Client: This site poses a mixed problem. The target offers a greasy groove that a helix could bury oily side chains in, but acidic and basic residues line its edges, so a binder must satisfy both. The target is an acyl carrier protein from Planctomycetota, one of a family that carries growing fatty acyl chains.
Target sequence: MQNLNETVLAVVLDVVQDKSPEVEAVRPEQSLVEDLGLGSLDLARIIAKLEMKLSVDPFAELVAVTSIRTPGDLIAAYDKCLSGETSAEEEASEDSPAPRGRSNLASQRELRQKSRGE
Starting binder, 87 residues: SPEREERERLLDELEKEVDRFYVELMRLATSEKQREIVERVYRYALSNIKDAREEQATPAEVKELIHDILFILYLLRIKLERARAAQ

Computed backbone of the complex, before any changes:
């Protein structure tokens, strides 16, 4: 596909329409669960469809899917995976692939746990 | 307390679901590598359930955990089913 955004949004919309046929569009900032009413099986189906269409699997570490909350999150994950773009990001982290970045899933979990403590 | 009872009930149900998925996923797995993945996901799910009990997660946090764990389990099931079909 020429446009990753359009591909991801179309797949998400297709799955949303199975439950809510009146929905005509989805936006990248909408919550997949809270705004679009999708359940965990629906999200798994979206990922599976995107793997077929895009021929990549950014979630080989399956736990990484827990960071996905919006269609924008999907776009970002697939953009990074499909990107051969080493110009800005990888050159900036030149020396070593530090075990950081993408593992921010644990940090996000910790942030939610901290907010629950107030 | 009603909130504590609800938390424990939700987590007990999730744990039963995780156990059922484990059996099903192991039946779908056909390679040692696939079985290792199933084991790793199983331990991850049980560890998070244990943490939620110990940290006294709110019902809302438990529901989010349930969603995340089921998301992983459903996706793994789809991947294993697809791998078998592609043989």
């Amino acid at each position: 596909m020429q446009n990753l955004n359009e591909t991801v949004l179309a797949v998400v919309l297709d799955v949303v329409q199975d439950k809510s046929p009146e929905v005509e569009a989805v936006r990248p900032e909408q919550s997949l669960v809270e705004d679009l009413g999708l359940g965990s099986l629906d999200l798994a189906r979206i990922i599976a469809k995107l793997e077929m269409k895009l021929s990549v699997d950014p979630f080989a570490e399956l736990v990484a899917v827990t960071s996905i909350r919006t269609p924008g999150d999907l776009i970002a994950a697939y953009d990074k995976c499909l990107s051969g773009e080493t110009s800005a990001e990888e050159e900036a982290s030149e020396d070593s692939p530090a075990p950081r970045g993408r593992s921010n899933l644990a940090s996000q979990r910790e942030l939610r746990q901290k907010s629950r403590g107030e | 307390s009603p909130e504590r009872e609800e938390r424990e009930r939700l987590l007990d149900e999730l744990e039963k679901e995780v156990d059922r998925f484990y059996v099903e996923l192991m039946r779908l797995a056909t390679s040692e590598k696939q079985r290792e993945i199933v084991e790793r996901v199983y331990r991850y799910a049980l560890s998070n359930i244990k943490d939620a009990r110990e940290e006294q997660a709110t019902p809302a946090e438990v529901k989010e955990l349930i969603h995340d764990i089921l998301f992983i389990l459903y996706l793994l099931r789809i991947k294993l089913e697809r791998a078998r079909a592609a043989q």
What holds the two together at the outset?

Consultant: In the modelled complex, the binder's third helix does most of the work. Its Phe71, Ile72, Leu75 and Leu76 face oily target residues such as Leu43, Ile47, Leu62 and Val63, while its Lys79 and Arg82 pair with target Glu51. From helix 2, binder Tyr44 rests on target Val63. Every structure and every outcome we discuss is a prediction model's opinion of the interface, not a bench measurement, and whether any design really binds is unknown.

Client: In the first trial, could p.Asp51Glu+p.Tyr74Trp, on helices 2 and 3, boost the binder's avidity for the target?

Consultant: No, predicted binding stays about level, so the baseline stands. Binder Tyr74 touches target Ser40 and Leu41, while Trp74 keeps only Leu41. Glu51 gains a hydrogen bond to target Ser103, where Asp51 had just a glancing contact with Arg109. The binder also shifts, and its Ile78 lets go of target Ala48. Small gains and losses may simply offset.

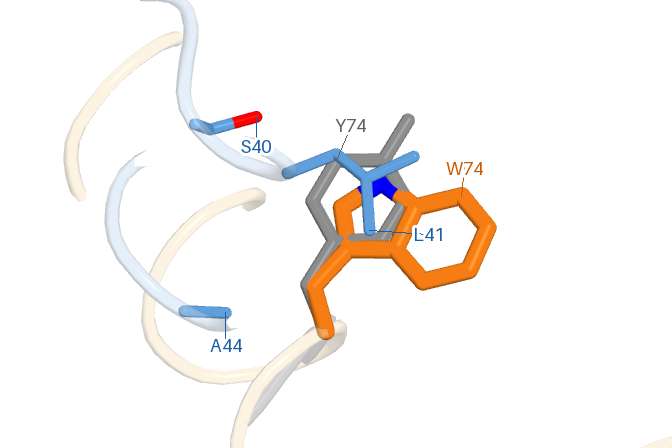
Close-up of p.Tyr74Trp near target Ser40, Leu41 and Ala44 (blue), with the old side chain gray, the new one orange, and the old binder laid onto the new pose. Only one of the repeated predictions is pictured each time, with dashes for its possible hydrogen bonds; a bond that most other predictions lack is treated as absent in the text.

Client: What is the predicted net effect of p.Glu61Gln+p.Leu70Val, both on helix 3?

Consultant: A large net loss in predicted binding; the baseline is kept. Glu61 only grazes target Arg112, and Gln61 holds nothing steadily. Val70, though smaller than Leu70, actually sits more fully against target Ser40. These contacts don't explain so large a drop, and the trial can't say which edit is responsible.

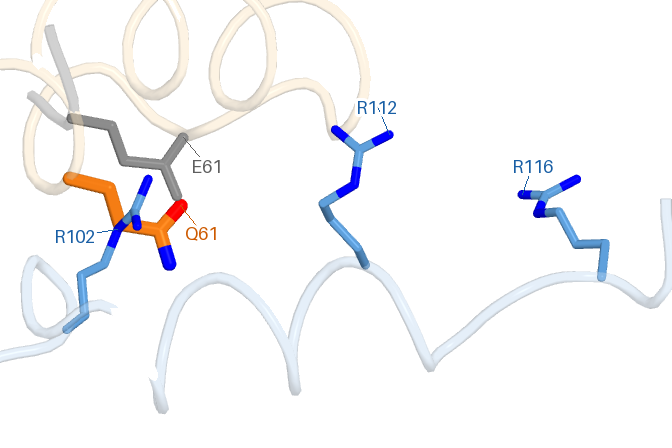
Close-up of p.Glu61Gln with target Arg102, Arg112 and Arg116.

Client: Had the design carried p.Leu75Glu+p.Lys79Arg, one helical turn apart on helix 3, would it have held the target more firmly?

Consultant: No, far less firmly by prediction, and the baseline stays. Leu75 nestles against target Ile47 and Leu62, and Lys79 forms salt bridges with target Glu51 and Asp57. With both edits, the model no longer settles on a docked arrangement, so there are no new contacts to read. An acid in place of Leu75 probably suits that oily patch badly. Arg79 keeps the positive charge, but its share can't be separated here.

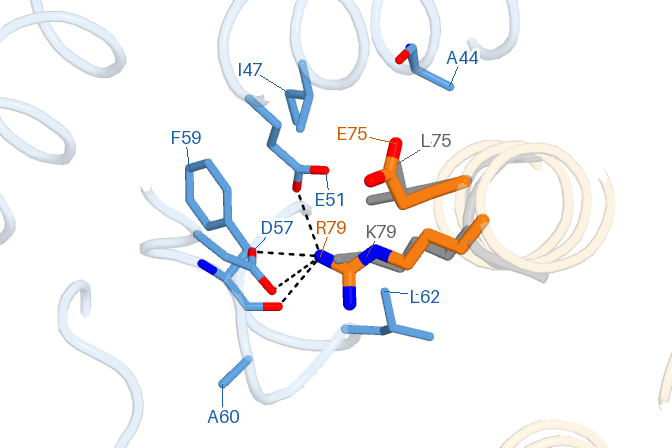
Close-up of p.Lys79Arg and p.Leu75Glu around target Ile47, Glu51, Asp57 and Leu62.

Client: Next, p.Glu55Asp+p.Glu61Asp, which shortens two acids on helices 2 and 3. Could that boost avidity?

Consultant: No, predicted binding stays about level, and the baseline is unchanged. Glu55 gives up a hydrogen bond made by its backbone to target Arg116, and Glu61 gives up its faint touch on Arg112. Neither new Asp holds a steady contact. Presumably those outlying contacts contribute little.

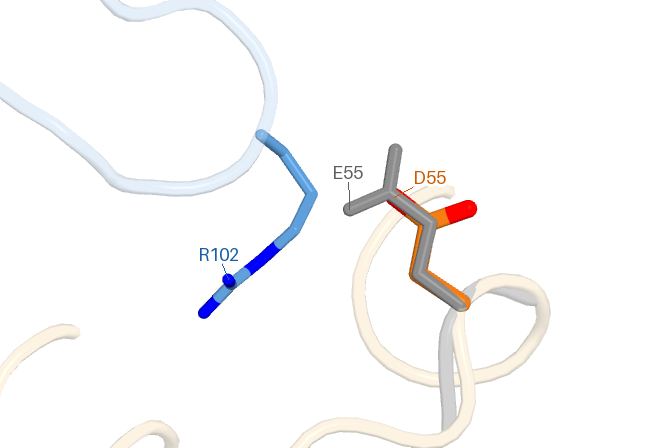
Close-up of p.Glu55Asp near target Arg102, with the old binder laid onto the new pose.

Client: What is the net effect of p.Glu61Ile+p.Ile72Met on helix 3?

Consultant: A net loss in predicted binding, so the baseline holds. Ile72 touches target Leu62, Val63 and Thr66; Met72 keeps the last two but loses Leu62. Ile61 finds no steady partner. The lost oily contact may be part of the cost, though the two edits came together.

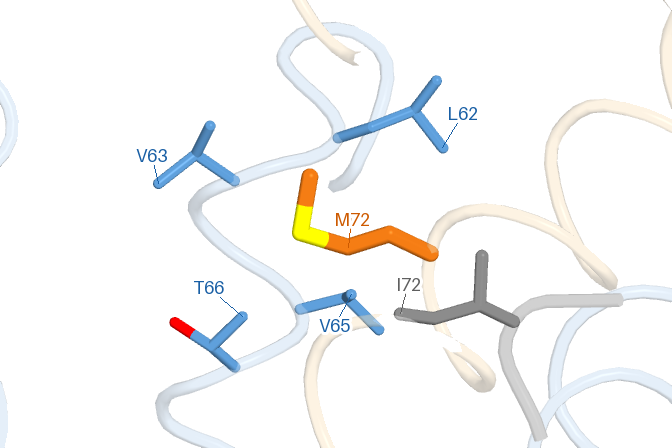
Close-up of p.Ile72Met beside target Leu62, Val63, Val65 and Thr66.

Client: Would p.Phe21Met+p.Tyr74Asn, on helices 1 and 3, have made the binder hold more firmly?

Consultant: No, less firmly by prediction, and the baseline remains. Residue 21 has no steady target contact before or after. Asn74 stays against target Leu41 and hydrogen-bonds to Ser40, yet the binder shifts and Ile78 loses Ala48. One possible reason is that small, polar Asn offers less oily surface than Tyr.

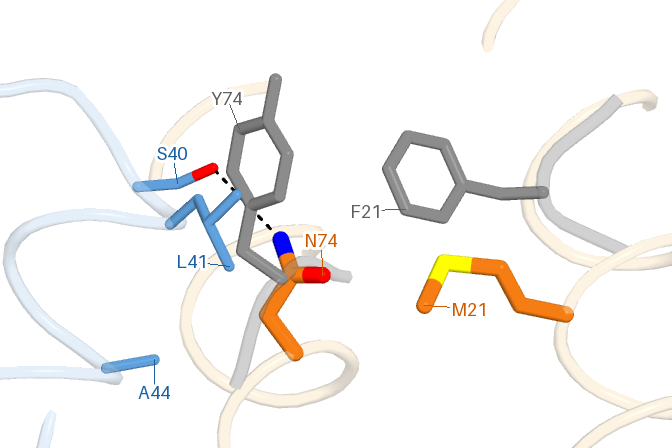
Close-up of p.Tyr74Asn and p.Phe21Met, with target Ser40, Leu41 and Ala44.

Client: Could p.Tyr44Gln+p.Phe71His, on helices 2 and 3, boost avidity?

Consultant: No, the edits are predicted to weaken binding by a large margin; the baseline stays. Tyr44 leans on target Val63, and Phe71 reaches Ser40, Leu43, Ala44, Ile47 and Val65. With both edits, the predicted docking falls apart. Two more polar side chains at an oily surface are a likely reason, but the blame can't be divided.

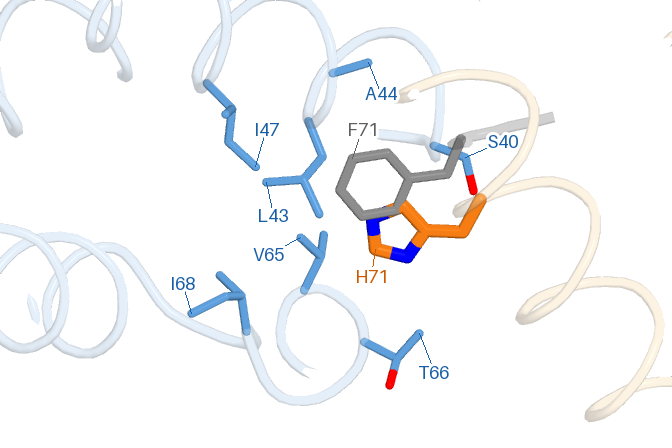
Close-up of p.Phe71His near target Ser40, Leu43, Ala44, Ile47 and Val65.

Client: What does p.Ile37Val+p.Glu61Asp do, on helices 2 and 3?

Consultant: No net effect on predicted binding, so the baseline is kept. Ile37 and Val37 each only graze target Leu62, and Asp61 again loses the light touch on Arg112. Both edits are modest trims at the margin of the interface, which probably accounts for the flat result.

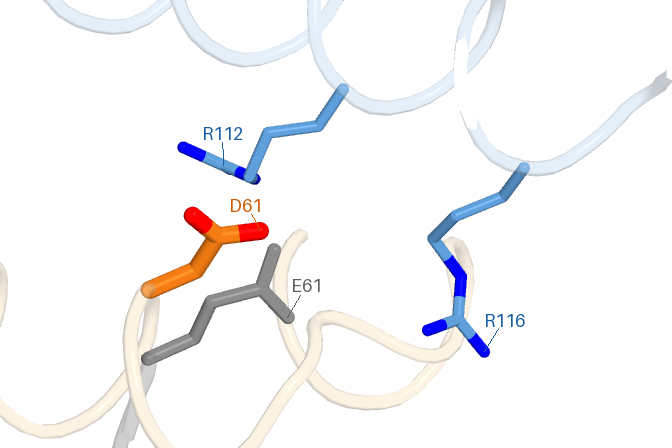
Close-up of p.Glu61Asp with target Arg112 and Arg116.

Client: Had the design carried p.Arg40Lys+p.His67Phe, on helices 2 and 3, would it have held on more firmly?

Consultant: Yes, more firmly by prediction, and this pair becomes the new baseline. His67 touches target Ser40 and Leu43; Phe67 keeps both and adds Val33 and Gly39. Elsewhere, binder Glu55 comes to rest on target Arg109. Position 40 makes no steady target contact after the edit. The likely reason is that an oily ring suits this pocket better than His does.

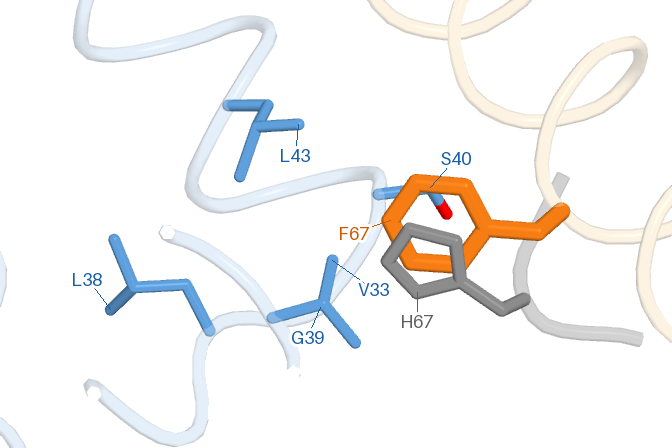
Close-up of p.His67Phe among target Val33, Leu38, Gly39, Ser40 and Leu43.

Client: On that new baseline, could p.Tyr74Leu+p.Arg82Tyr, both on helix 3, boost avidity?

Consultant: No, the pair is predicted to weaken binding greatly, and the baseline stands. Leu74 still touches target Ser40 and Leu41. Arg82 has a salt bridge with target Glu51 and a side-chain hydrogen bond to the backbone of Ala48; Tyr82 loses both and simply rests against Ala48 and Met52. Losing the positive charge beside Glu51 may hurt, but that alone hardly accounts for the size of the drop.

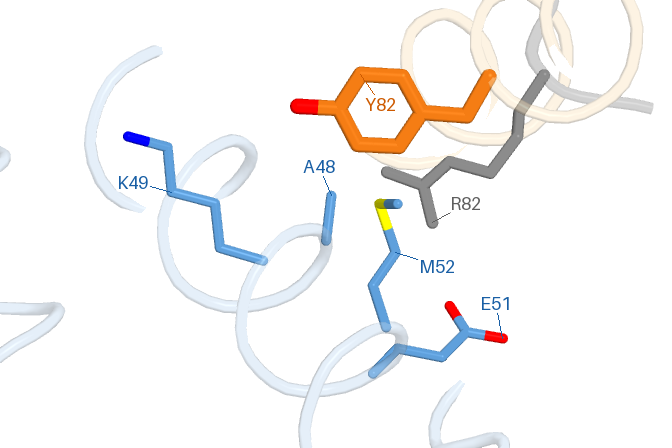
Close-up of p.Arg82Tyr near target Ala48, Lys49, Glu51 and Met52.

Client: What is the net effect of p.Asp68Gln+p.Leu76Phe on helix 3?

Consultant: A large net loss in predicted binding; the baseline is retained. On paper Gln68 looks busier than Asp68: it still touches target Thr66 and adds hydrogen bonds to Thr66's backbone and to Asn104. Phe76 stays on Leu62, as Leu76 did. Meanwhile, Tyr44 and Ile72 both lose Val63. The new contacts evidently don't compensate in the model, and nothing in them says why.

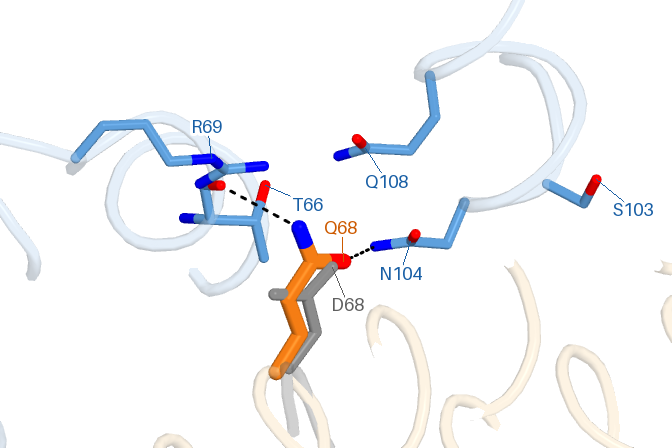
Close-up of p.Asp68Gln with target Thr66, Arg69, Ser103, Asn104 and Gln108.

Client: Would p.Asp68Tyr+p.Arg82Tyr, again on helix 3, have given a firmer hold?

Consultant: No, a less firm one by prediction, so the baseline stays. Tyr68 touches target Thr66 and Arg69 and hydrogen-bonds to Arg69 and to the backbone of Ile68. Against that, Tyr82 gives up the salt bridge to Glu51, and Ile72 loses Thr66. Removing one charge from each position may weaken the match to this charged rim, though neither edit is isolated.

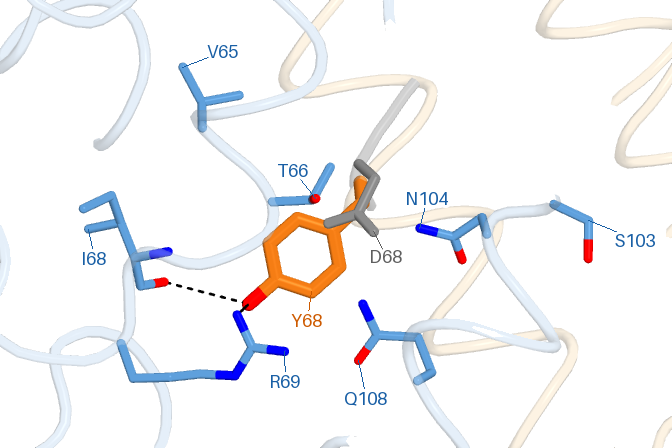
Close-up of p.Asp68Tyr near target Thr66, Ile68, Arg69, Asn104 and Gln108.

Client: Could p.Glu64Leu+p.Arg82Leu, which puts oily residues at two charged positions on helix 3, boost avidity?

Consultant: No, predicted binding stays about level, and the baseline is unchanged. Glu64 merely grazes target Arg69, and Leu64 holds nothing. Leu82 keeps Met52 but loses both the Glu51 salt bridge and the hydrogen bond to Ala48. So the charge at 82 may not be indispensable, unless the other edit masks a cost.

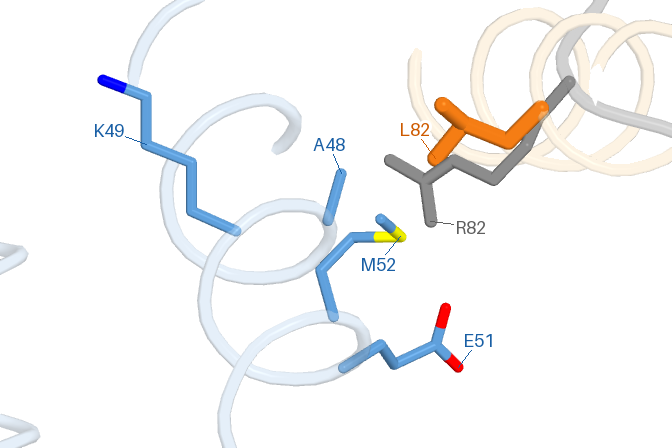
Close-up of p.Arg82Leu beside target Ala48, Lys49, Glu51 and Met52.

Client: What happens with p.Tyr44His+p.Phe67Trp, on helices 2 and 3?

Consultant: A large net loss in predicted binding; the baseline is kept. His44 still meets target Val63, and Trp67 still meets Val33, Gly39, Ser40 and Leu43. But the binder shifts, and Ile72 loses Val63. Trp may be too bulky for the pocket that takes Phe, though His44 could share the blame.

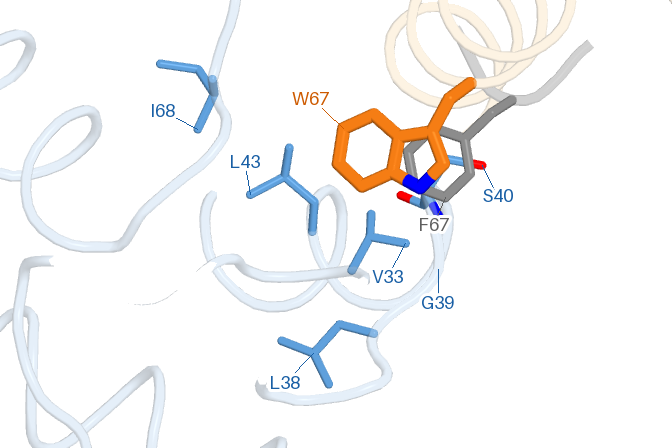
Close-up of p.Phe67Trp among target Val33, Gly39, Ser40 and Leu43.

Client: Had the design carried p.Phe71Tyr+p.Arg82Lys on helix 3, would it have held more firmly?

Consultant: No, less firmly by prediction, and the baseline remains. Tyr71 keeps target Ser40, Leu43 and Ile47 but loses Ala44 and Val65. Lys82 retains the charge, yet only grazes Met52 and loses its partners Glu51 and Ala48. The binder shifts too, and Ile72 loses Val63. Tyr's added polarity may fit this oily stretch poorly.

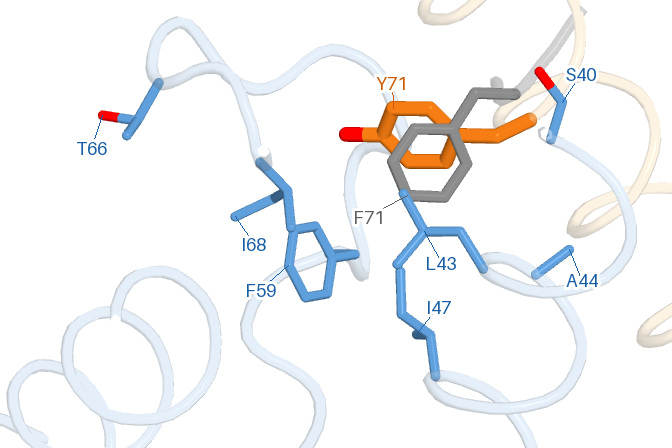
Close-up of p.Phe71Tyr near target Ser40, Leu43, Ala44 and Ile47.

Client: Could p.Leu70Tyr+p.Leu76Glu, on helix 3, boost avidity?

Consultant: No, the pair is predicted to weaken binding, so the baseline stands. Tyr70 grazes target Ser40 just as Leu70 does. Glu76 loses Leu62 altogether, and neighboring Leu75 lets go of it as well, picking up Ala48 instead. A charged side chain is probably a poor match for oily Leu62.

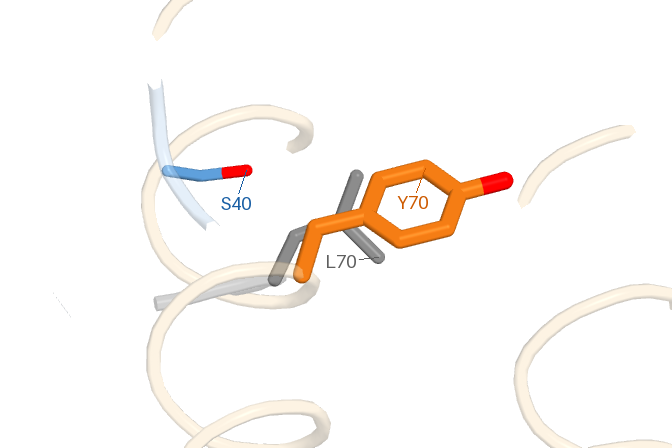
Close-up of p.Leu70Tyr with target Ser40.

Client: What is the net effect of p.Lys33Ala+p.Asp51Tyr, both on helix 2?

Consultant: No net effect on predicted binding; the baseline is kept. Residue 33 has no steady target contact either way. Asp51 trades a salt bridge with target Arg109 for Tyr51's contact with Leu105. One modest interaction seems to replace another.

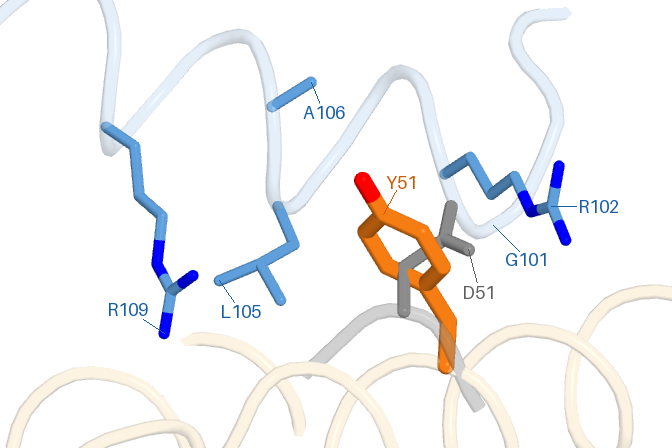
Close-up of p.Asp51Tyr near target Leu105, Ala106 and Arg109.

Client: And p.Lys40Arg+p.Ser47Ala, also on helix 2: a firmer hold?

Consultant: No, about as firm as before by prediction, and the baseline stays. Neither position has a steady target contact before or after. This trial restores the original Arg40 at no apparent cost, which suggests that the earlier gain came mainly from Phe67, not Lys40.

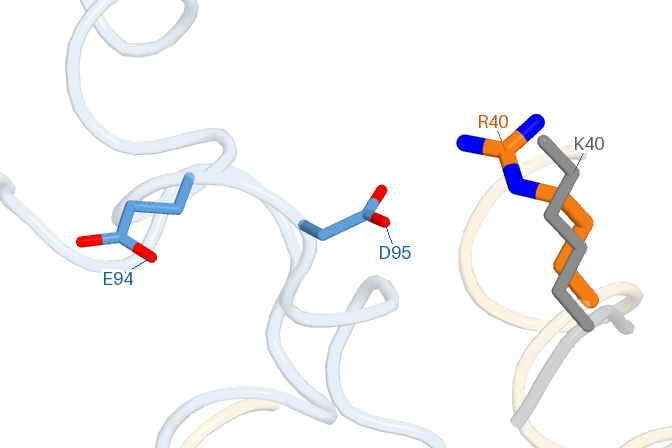
Close-up of p.Lys40Arg with target Glu94 and Asp95.

Client: Could p.Phe71Ala+p.Lys79Arg, on helix 3, boost avidity?

Consultant: Yes, the pair is predicted to strengthen binding, and it is carried forward as the new baseline. Ala71 keeps only target Ser40 from Phe71's five contacts. Arg79 keeps the salt bridges with Glu51 and Asp57 and adds a side-chain hydrogen bond to the backbone of Phe59. The binder shifts: Phe67's backbone now hydrogen-bonds to Ser40 and Leu75 gains Ala48, while Ile72 loses Val63 and Thr66. Arg's extra hydrogen-bonding capacity may help, but the edits aren't separated.

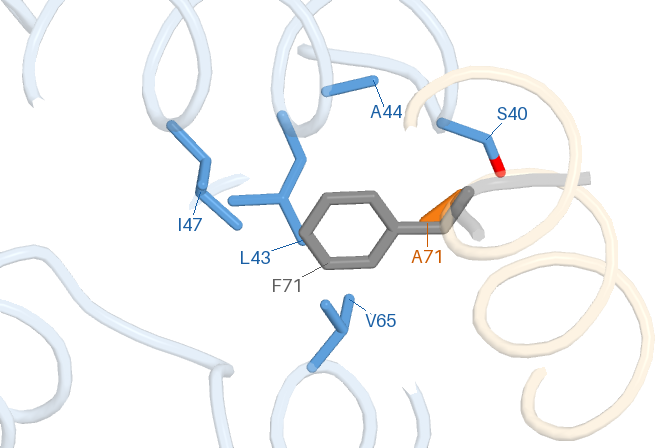
Close-up of p.Phe71Ala near target Ser40, Leu43, Ala44, Ile47 and Val65.

Client: Where does that leave the design?

Consultant: The last baseline is the best overall, predicted to bind far better than the start. It carries p.Arg40Lys+p.His67Phe+p.Phe71Ala+p.Lys79Arg.
Final binder: SPEREERERLLDELEKEVDRFYVELMRLATSEKQREIVEKVYRYALSNIKDAREEQATPAEVKELIFDILAILYLLRIRLERARAAQ

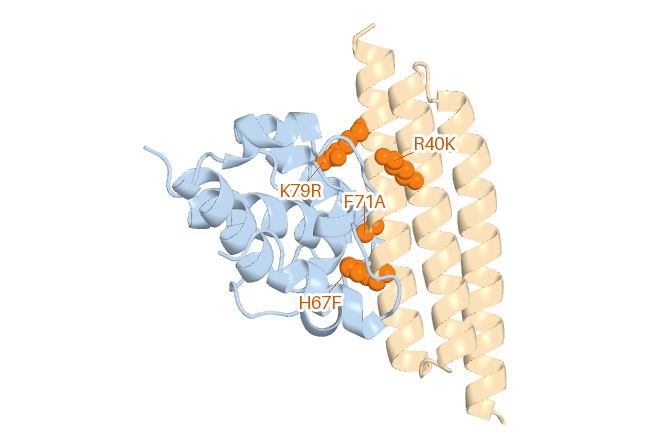
The whole final complex, with the target pale blue, the binder pale orange, and the side chains that differ from the start as orange spheres.

Client: So what does this target want from a binder?

Consultant: The predictions favor a third helix with an oily face and a basic end. At 67, Phe looks best: it improves on His, while Trp appears only in a much weaker pair. Positions 72, 75 and 76 favor the original Ile, Leu and Leu against target Leu62 and its neighbors; acids at 75 and 76 are best avoided. At 79, a basic residue faces target Glu51 and Asp57, with Arg the favored choice alongside Ala71. A large ring at 71 isn't essential, and His or Tyr there comes with losses.

Keep Tyr44, Leu70 and Asp68, since every replacement tried sits in a losing pair, though none is tested alone. Tyr74 tolerates Trp, but Asn and Leu accompany losses. Arg82 is a sensible default: Leu comes out level, while Tyr and Lys appear only in weaker pairs. Helix 2 positions 33, 40, 47 and 51 look forgiving. Above all, don't just count contacts: Gln68 gains several in a design predicted to be much weaker, and Ala71 loses most of its own in the one predicted to be best.